Binder design against a Flavobacteriaceae 3-hydroxyacyl-[acyl-carrier-protein] dehydratase

Target dehydratase: MLTDFYQTERYQLHEGVLNATVKLNPQHDIFKGHFPNNPVMPGVCMLQIFKELSEQGLNKKLFIKECSNVKFMALINPETHSVLDIVIGISETEEGFKIKASATFDTITALKVSALLREQL

Starting minibinder, 78 residues: NFGGYYLVIPTPNGEIYAYYESDDDYAYIYASDKEESLKRKDEDDLIRLKVPRSDVKSREDIERLMLFLQQLIILQLQ

Computed backbone of the complex, before any changes:
Amino acid sequence: MLTDFYQTERYQLHEGVLNATVKLNPQHDIFKGHFPNNPVMPGVCMLQIFKELSEQGLNKKLFIKECSNVKFMALINPETHSVLDIVIGISETEEGFKIKASATFDTITALKVSALLREQL
Amino acid sequence: NFGGYYLVIPTPNGEIYAYYESDDDYAYIYASDKEESLKRKDEDDLIRLKVPRSDVKSREDIERLMLFLQQLIILQLQ
Repeated sequence: MLTDFYQTERYQLHEGVLNATVKLNPQHDIFKGHFPNNPVMPGVCMLQIFKELSEQGLNKKLFIKECSNVKFMALINPETHSVLDIVIGISETEEGFKIKASATFDTITALKVSALLREQL
Repeated sequence: NFGGYYLVIPTPNGEIYAYYESDDDYAYIYASDKEESLKRKDEDDLIRLKVPRSDVKSREDIERLMLFLQQLIILQLQ
């Protein structure tokens, strides 16, 4: 769980498609360490946000079982682009919840990923 | 094709064991907090990172992917 890392400003889950807007906290300690004087959103933190938004929409505790087709297409500097638009397609399968997720700022797609989330017992 | 490749990764909760393998289409990294699960390759006990084989051109690429998977696992434990 990412404490005080972001706030959800808009959230809708409709017919397996999650649309959210999140605002990053550029003062968070993660950005002080990643990297000093050059804050960059870590890719794993973005995946954690995708998982947490999916957990909220599904009202379940989940963990990332598999991460595939990860594409890092642009760096996110939280001081200049703190607002991210997130789209997550969610499908329930026998293996768990398959997601296809992307994060966008100013019409630039920064990250795309496919993942398998499973319910955490 | 690099063949088998092992890494032991320390975490606050112990060690994570990771193993790399590939086929013609994909590269895979498997990880578990149980070494014996990795030796058995029991997919139910493993967490997997799967990327196109073309994304892996060196051992440095494998190590970066293992570190990414390590960071993901550590973050999920929190």

The site centres on a target strand, F63 to S68, the loop after it, and a helix bearing V44 and L47. The binder's fourth strand pairs with the target strand through the backbones of R48 and K50, while its second helix lays F68, Q71, L72, L75 and Q76 on the adjoining, largely nonpolar surface.

All structures and binding changes here come from computer prediction, not measurement. Each mutant is made from, and compared with, the best design so far, called the reference. Residues belong to the binder unless marked as the target's.

1. Is the I47D/R48T mutant predicted to bind the target worse? Yes, far worse. In the reference strand, I47 only grazes target I64 and K65, but R48 makes backbone hydrogen bonds to target K65 and C67 and a salt bridge to target E66. The mutant cannot be placed reliably. Removing a positive charge and adding a negative one near that glutamate may be responsible.

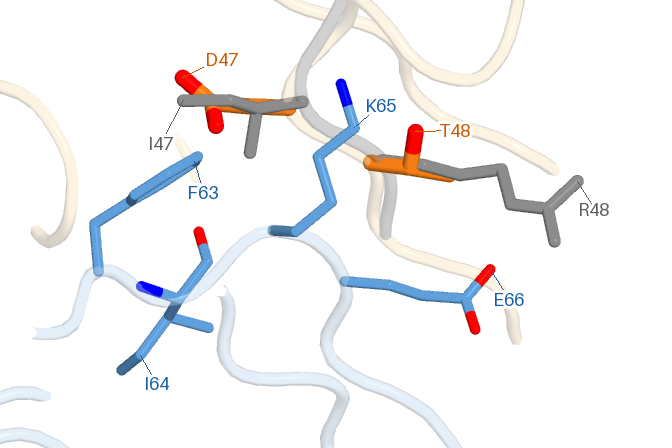
R48T and I47D, laid onto the reference pose near target F63, I64, K65 and E66, with old side chains gray, new ones orange and target residues blue. Each close-up shows one of several predicted models, with close polar atoms joined by dashes; the text follows the consensus of the predictions, so the two can differ.

2. What effect do D45L and L72P have on affinity? Predicted affinity decreases sharply. Loop residue D45 hardly reaches target K65, whereas L72 rests against target L47 and I64. No dependable complex emerges. Proline probably both removes a hydrophobic contact and distorts the helix.

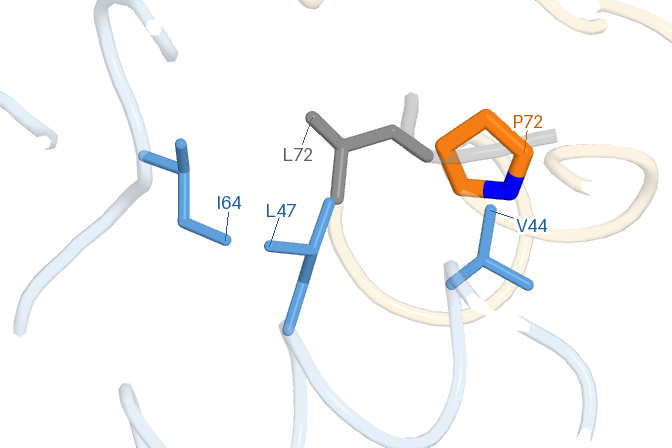
L72P beside target V44, L47 and I64.

3. Would the binder bind better or worse after Q71E and Q76V? Much worse, the model predicts. On the helix, Q71 contacts target V44, while Q76 lies against target F63 and I64 and hydrogen-bonds to the latter's backbone. The new contacts are uncertain, but valine's side chain cannot make that bond, and glutamate would bring charge to a nonpolar neighbour.

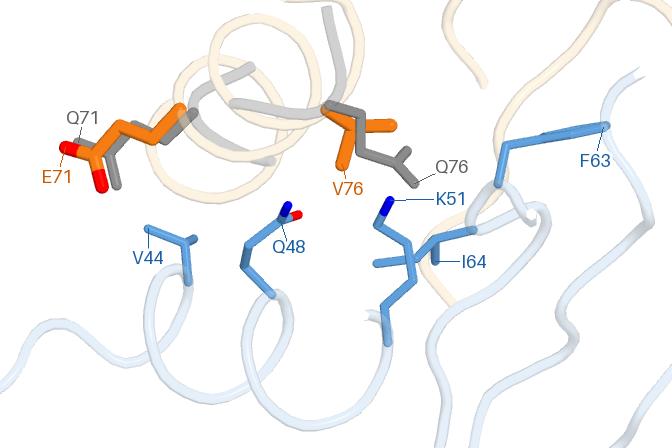
Q76V and Q71E with target V44, Q48, K51, F63 and I64.

4. What do L49V, P52Y and Q76S do to predicted affinity? They lower it. In the reference strand, L49 meets target C67 and P52 skims target N69. The mutant's position is unresolved, though serine may be too short to reach the backbone of target I64 as Q76 does.

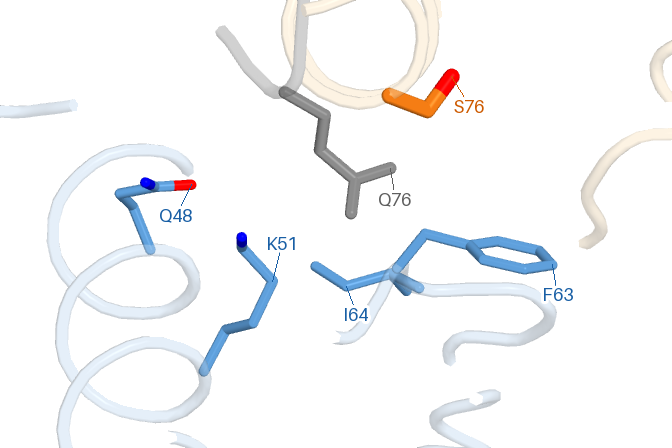
Q76S near target Q48, K51, F63 and I64.

5. Would the I47T/F68R mutant bind better or worse than the reference? Far worse, by prediction. I47 is peripheral, but the ring of F68 nestles among target G43, V44, L47 and F72. No convincing binding arrangement remains, plausibly because arginine brings a charge into that hydrophobic patch.

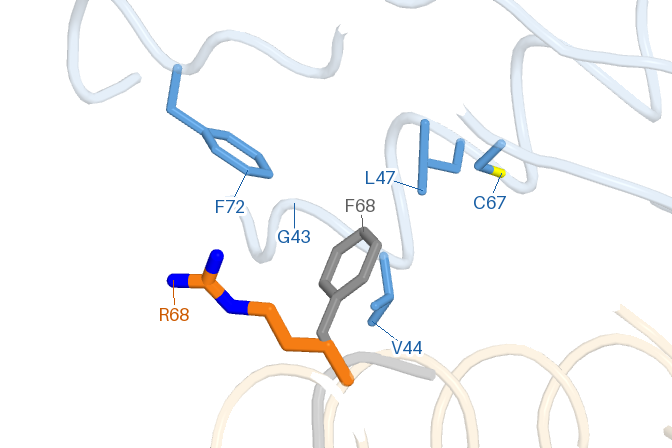
F68R with target G43, V44, L47, C67 and F72.

6. The D44E/R48V/Q76Y mutant is a better binder than the reference: agree or disagree? Disagree; it is predicted to bind far worse. The reference has a backbone hydrogen bond between loop residue D44 and target K65, whose fate is unknown because the mutant has no trustworthy placement. Valine cannot replace R48's salt bridge, and tyrosine may fit poorly where Q76 meets target I64.

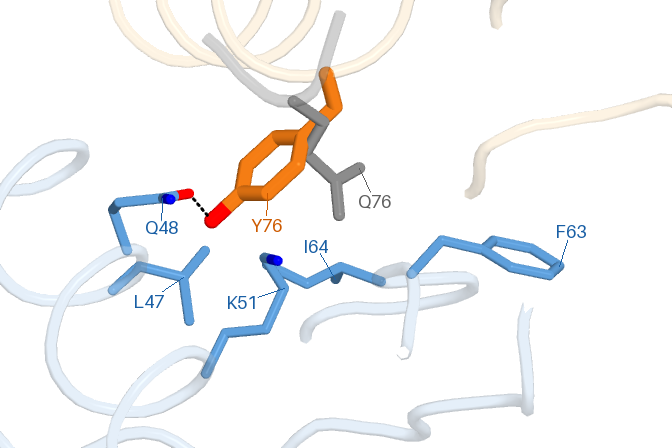
Q76Y near target L47, Q48, K51, F63 and I64.

7. Is the I47Q/Q76W mutant expected to bind worse? Yes, by a wide margin. I47 has little contact to lose, so suspicion falls on tryptophan, whose bulky ring is unlikely to reproduce Q76's hydrogen bond to target I64. The modelled complex is too uncertain to confirm this.

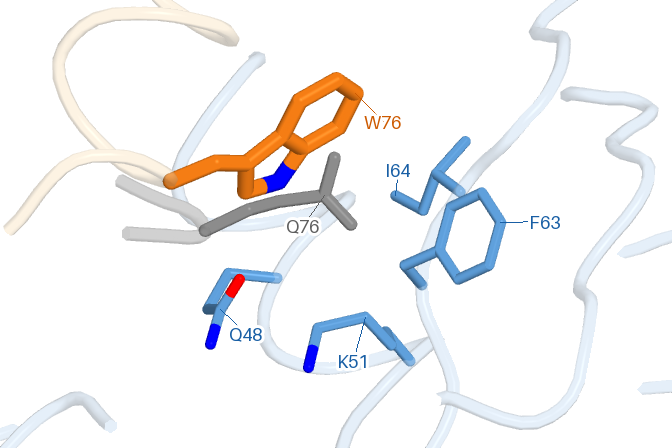
Q76W beside target Q48, K51, F63 and I64.

8. How do R48E and F68L affect affinity? Computed affinity decreases greatly, and the new contacts cannot be read with confidence. Glutamate would turn the attraction to target E66 into repulsion. Leucine stays hydrophobic, but probably covers less of the patch around target V44 and F72 than an aromatic ring does.

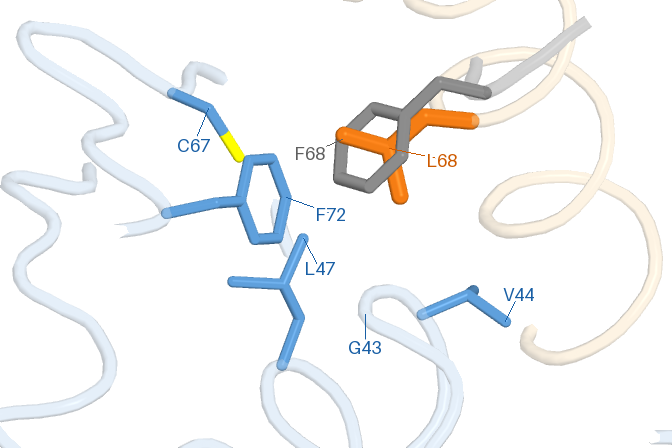
F68L among target G43, V44, L47, C67 and F72.

9. Would binding be better or worse after S32Y and I47V? Better, the model suggests, and this mutant becomes the reference. Position 32, in the third strand, has no lasting target contact before or after. V47 settles against target K65, which isoleucine only brushed. D45 gains a salt bridge and a backbone hydrogen bond with that lysine, while E43, D44 and L46 lose their bonds to it and R48's positive charge comes near it. The smaller valine may let this segment reseat, though neither change is tested alone.

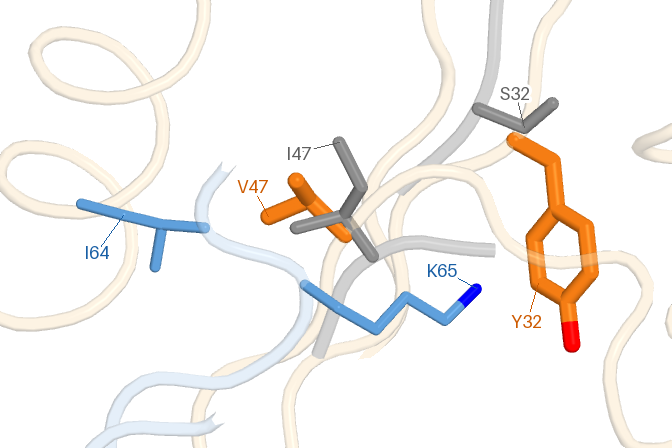
I47V and S32Y, shown with target I64 and K65.

10. What do D45N, L46M and I62V do to affinity? Nothing meaningful; predicted affinity holds steady and the reference stays. N45 gives up aspartate's salt bridge and backbone bond to target K65, but D44 and the previously marginal position 46 gain backbone bonds there. R48 regains its salt bridge to target E66, and helix position 62 stays off the interface. The gains and losses may cancel.

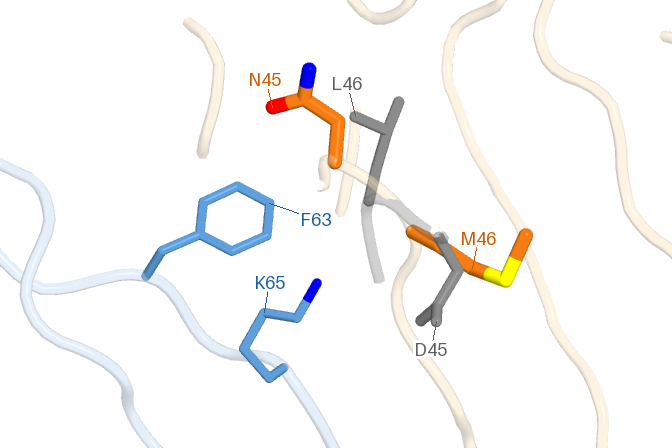
D45N and L46M near target F63 and K65, with the reference binder laid onto the new pose.

11. Would the V47D/K50N mutant bind better or worse than the reference? Worse, in the prediction. D47 adds a salt bridge and backbone pairing to valine's contact with target K65, but sits near the like charge of target E66. N50 keeps lysine's pairing with target C67 and N69 and extends it to target V70. Meanwhile, target K65 loses its salt bridge with D45 and its pairing with R48. These losses and the repulsion may outweigh the new bonds.

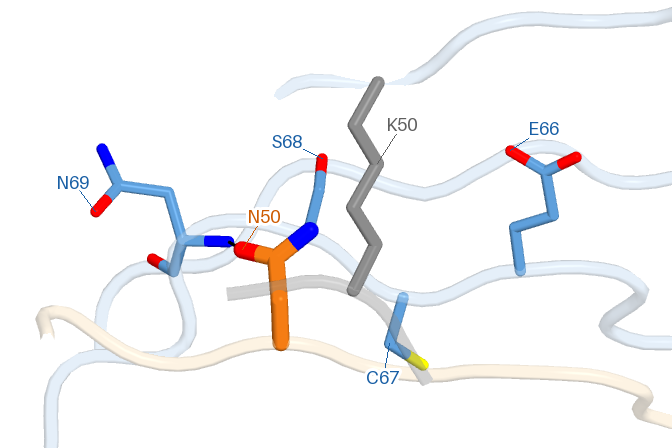
K50N alongside target E66, C67, S68 and N69.

12. The S22E/D44P/I73L mutant is a better binder than the reference: agree or disagree? Agree, it is predicted to bind better, and all three changes carry forward. Position 22 in the second strand and position 44 in the loop make no persistent target contact in either design, while helix residue L73 now just reaches target F63. E43 gains a salt bridge to target K65 and L72 regains contact with target L47, though D55 loses a salt bridge to target K71. Proline may steady the loop, but the contacts single out no cause.

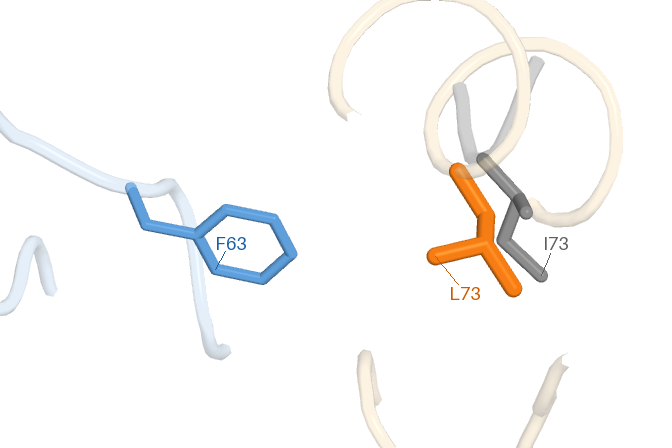
I73L next to target F63.

13. Is the R40Y/R48E mutant predicted to bind worse? Yes, much worse. R40, in the first helix, scarcely meets target F63, whereas R48 pairs with the target strand and lies against target K65 and E66. The mutant finds no reliable placement. An acid facing target E66 is again a likely problem.

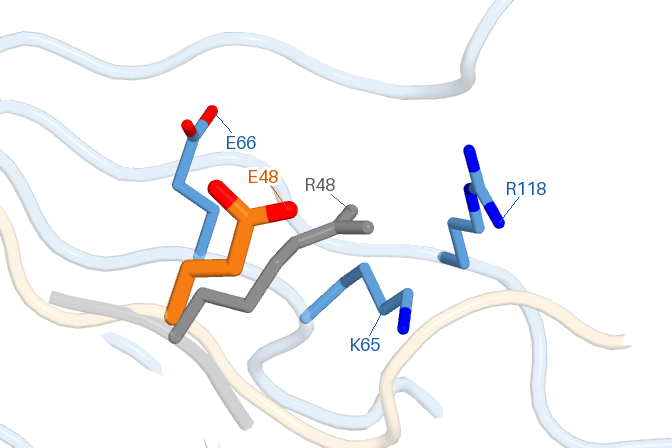
R48E with target K65, E66 and R118.

14. What is the effect of R40W, R48N and F68V on affinity? Modelled affinity decreases steeply, leaving the interface undefined. R40 has only its glancing contact at stake. Asparagine lacks arginine's reach and charge beside target E66, and valine is probably too small to span target G43, V44, L47 and F72 as F68 does.

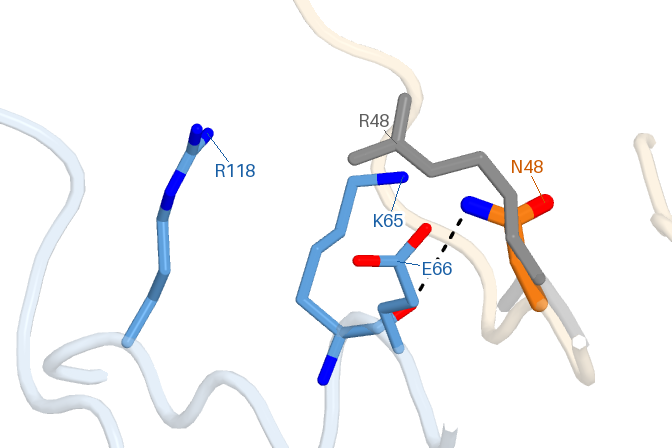
R48N near target K65, E66 and R118.

15. Would the binder bind better or worse after L49I, F68Y and L72W? Worse, according to the model. I49 retains little of leucine's contact with target C67. Y68 keeps the old ring's neighbours and adds target V70, while W72 spreads beyond target L47 and I64 to target V44 and K65 through C67. However, K50 loses its backbone pairing with target N69, so the larger rings may be nudging the strands apart.

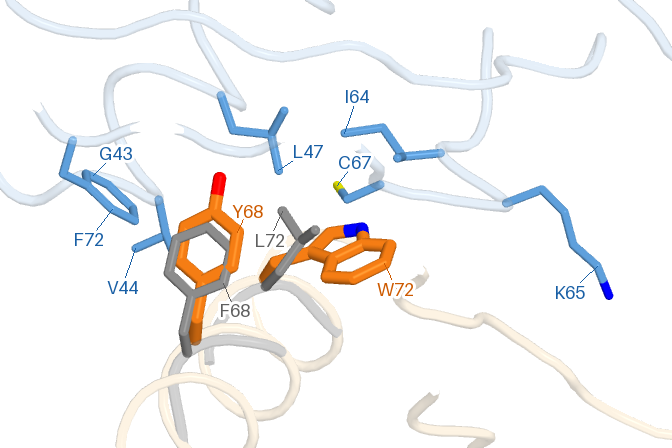
F68Y and L72W among target G43, V44, L47, I64, K65, C67 and F72.

16. What do D45N and L49Q do to predicted affinity? They raise it, and both changes are kept. N45 loses aspartate's bonds to target K65 and only skims target F63, while Q49 rests on target C67 as leucine did. V47 fits against target I64 and K65. E43 trades salt bridges with target K65 and R118 for a backbone bond to that lysine, and R48's charge no longer crowds it. This relief may help, though the contacts do not clearly explain the gain.

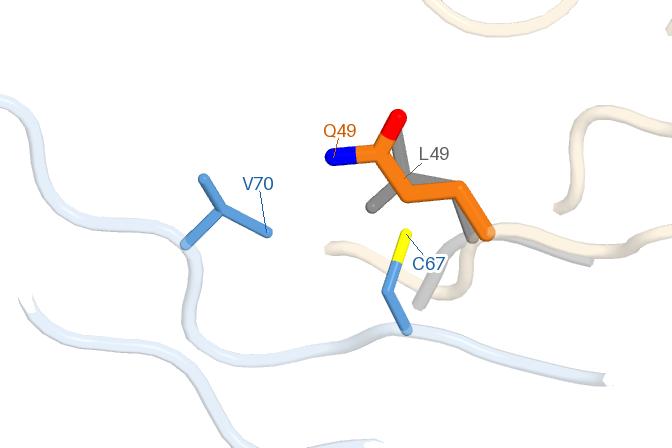
L49Q beside target C67 and V70.

The best design is mutant 16, which carries S22E, S32Y, D44P, D45N, I47V, L49Q and I73L. It is predicted to bind far better than the starting design, with a confidently modelled interface.

Its sequence: NFGGYYLVIPTPNGEIYAYYEEDDDYAYIYAYDKEESLKRKDEPNLVRQKVPRSDVKSREDIERLMLFLQQLLILQLQ

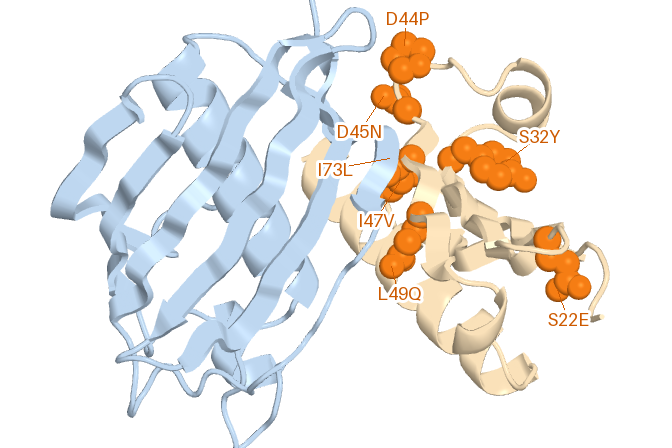
The whole final complex, with the target pale blue, the binder pale orange and side chains that differ from the start as orange spheres.

Against this target, the predictions favor a paired strand backed by a closely fitting helix. In the strand, R48 and K50 supply backbone pairing along target K65 to C67, and position 48 appears to need a long, positive side chain beside target E66. On the helix, the favored residues are phenylalanine at 68 for the patch around target V44 and F72, leucine at 72 against target L47 and I64, and glutamine at 76 to reach the backbone of target I64. Q71, L73 and L75 complete that face. These preferences are inferred, since every mutant combines changes.

The predicted gains come from changes around this core, including a compact valine at 47, glutamine at 49, and proline and asparagine in the preceding loop. The predictions argue against acids at 47 or 48, shorter side chains at 48, charged or smaller residues at 68, proline at 72, extra bulk at 68 and 72 together, and every replacement tried for Q76. Added contacts seem a poor trade when they cost existing backbone pairing.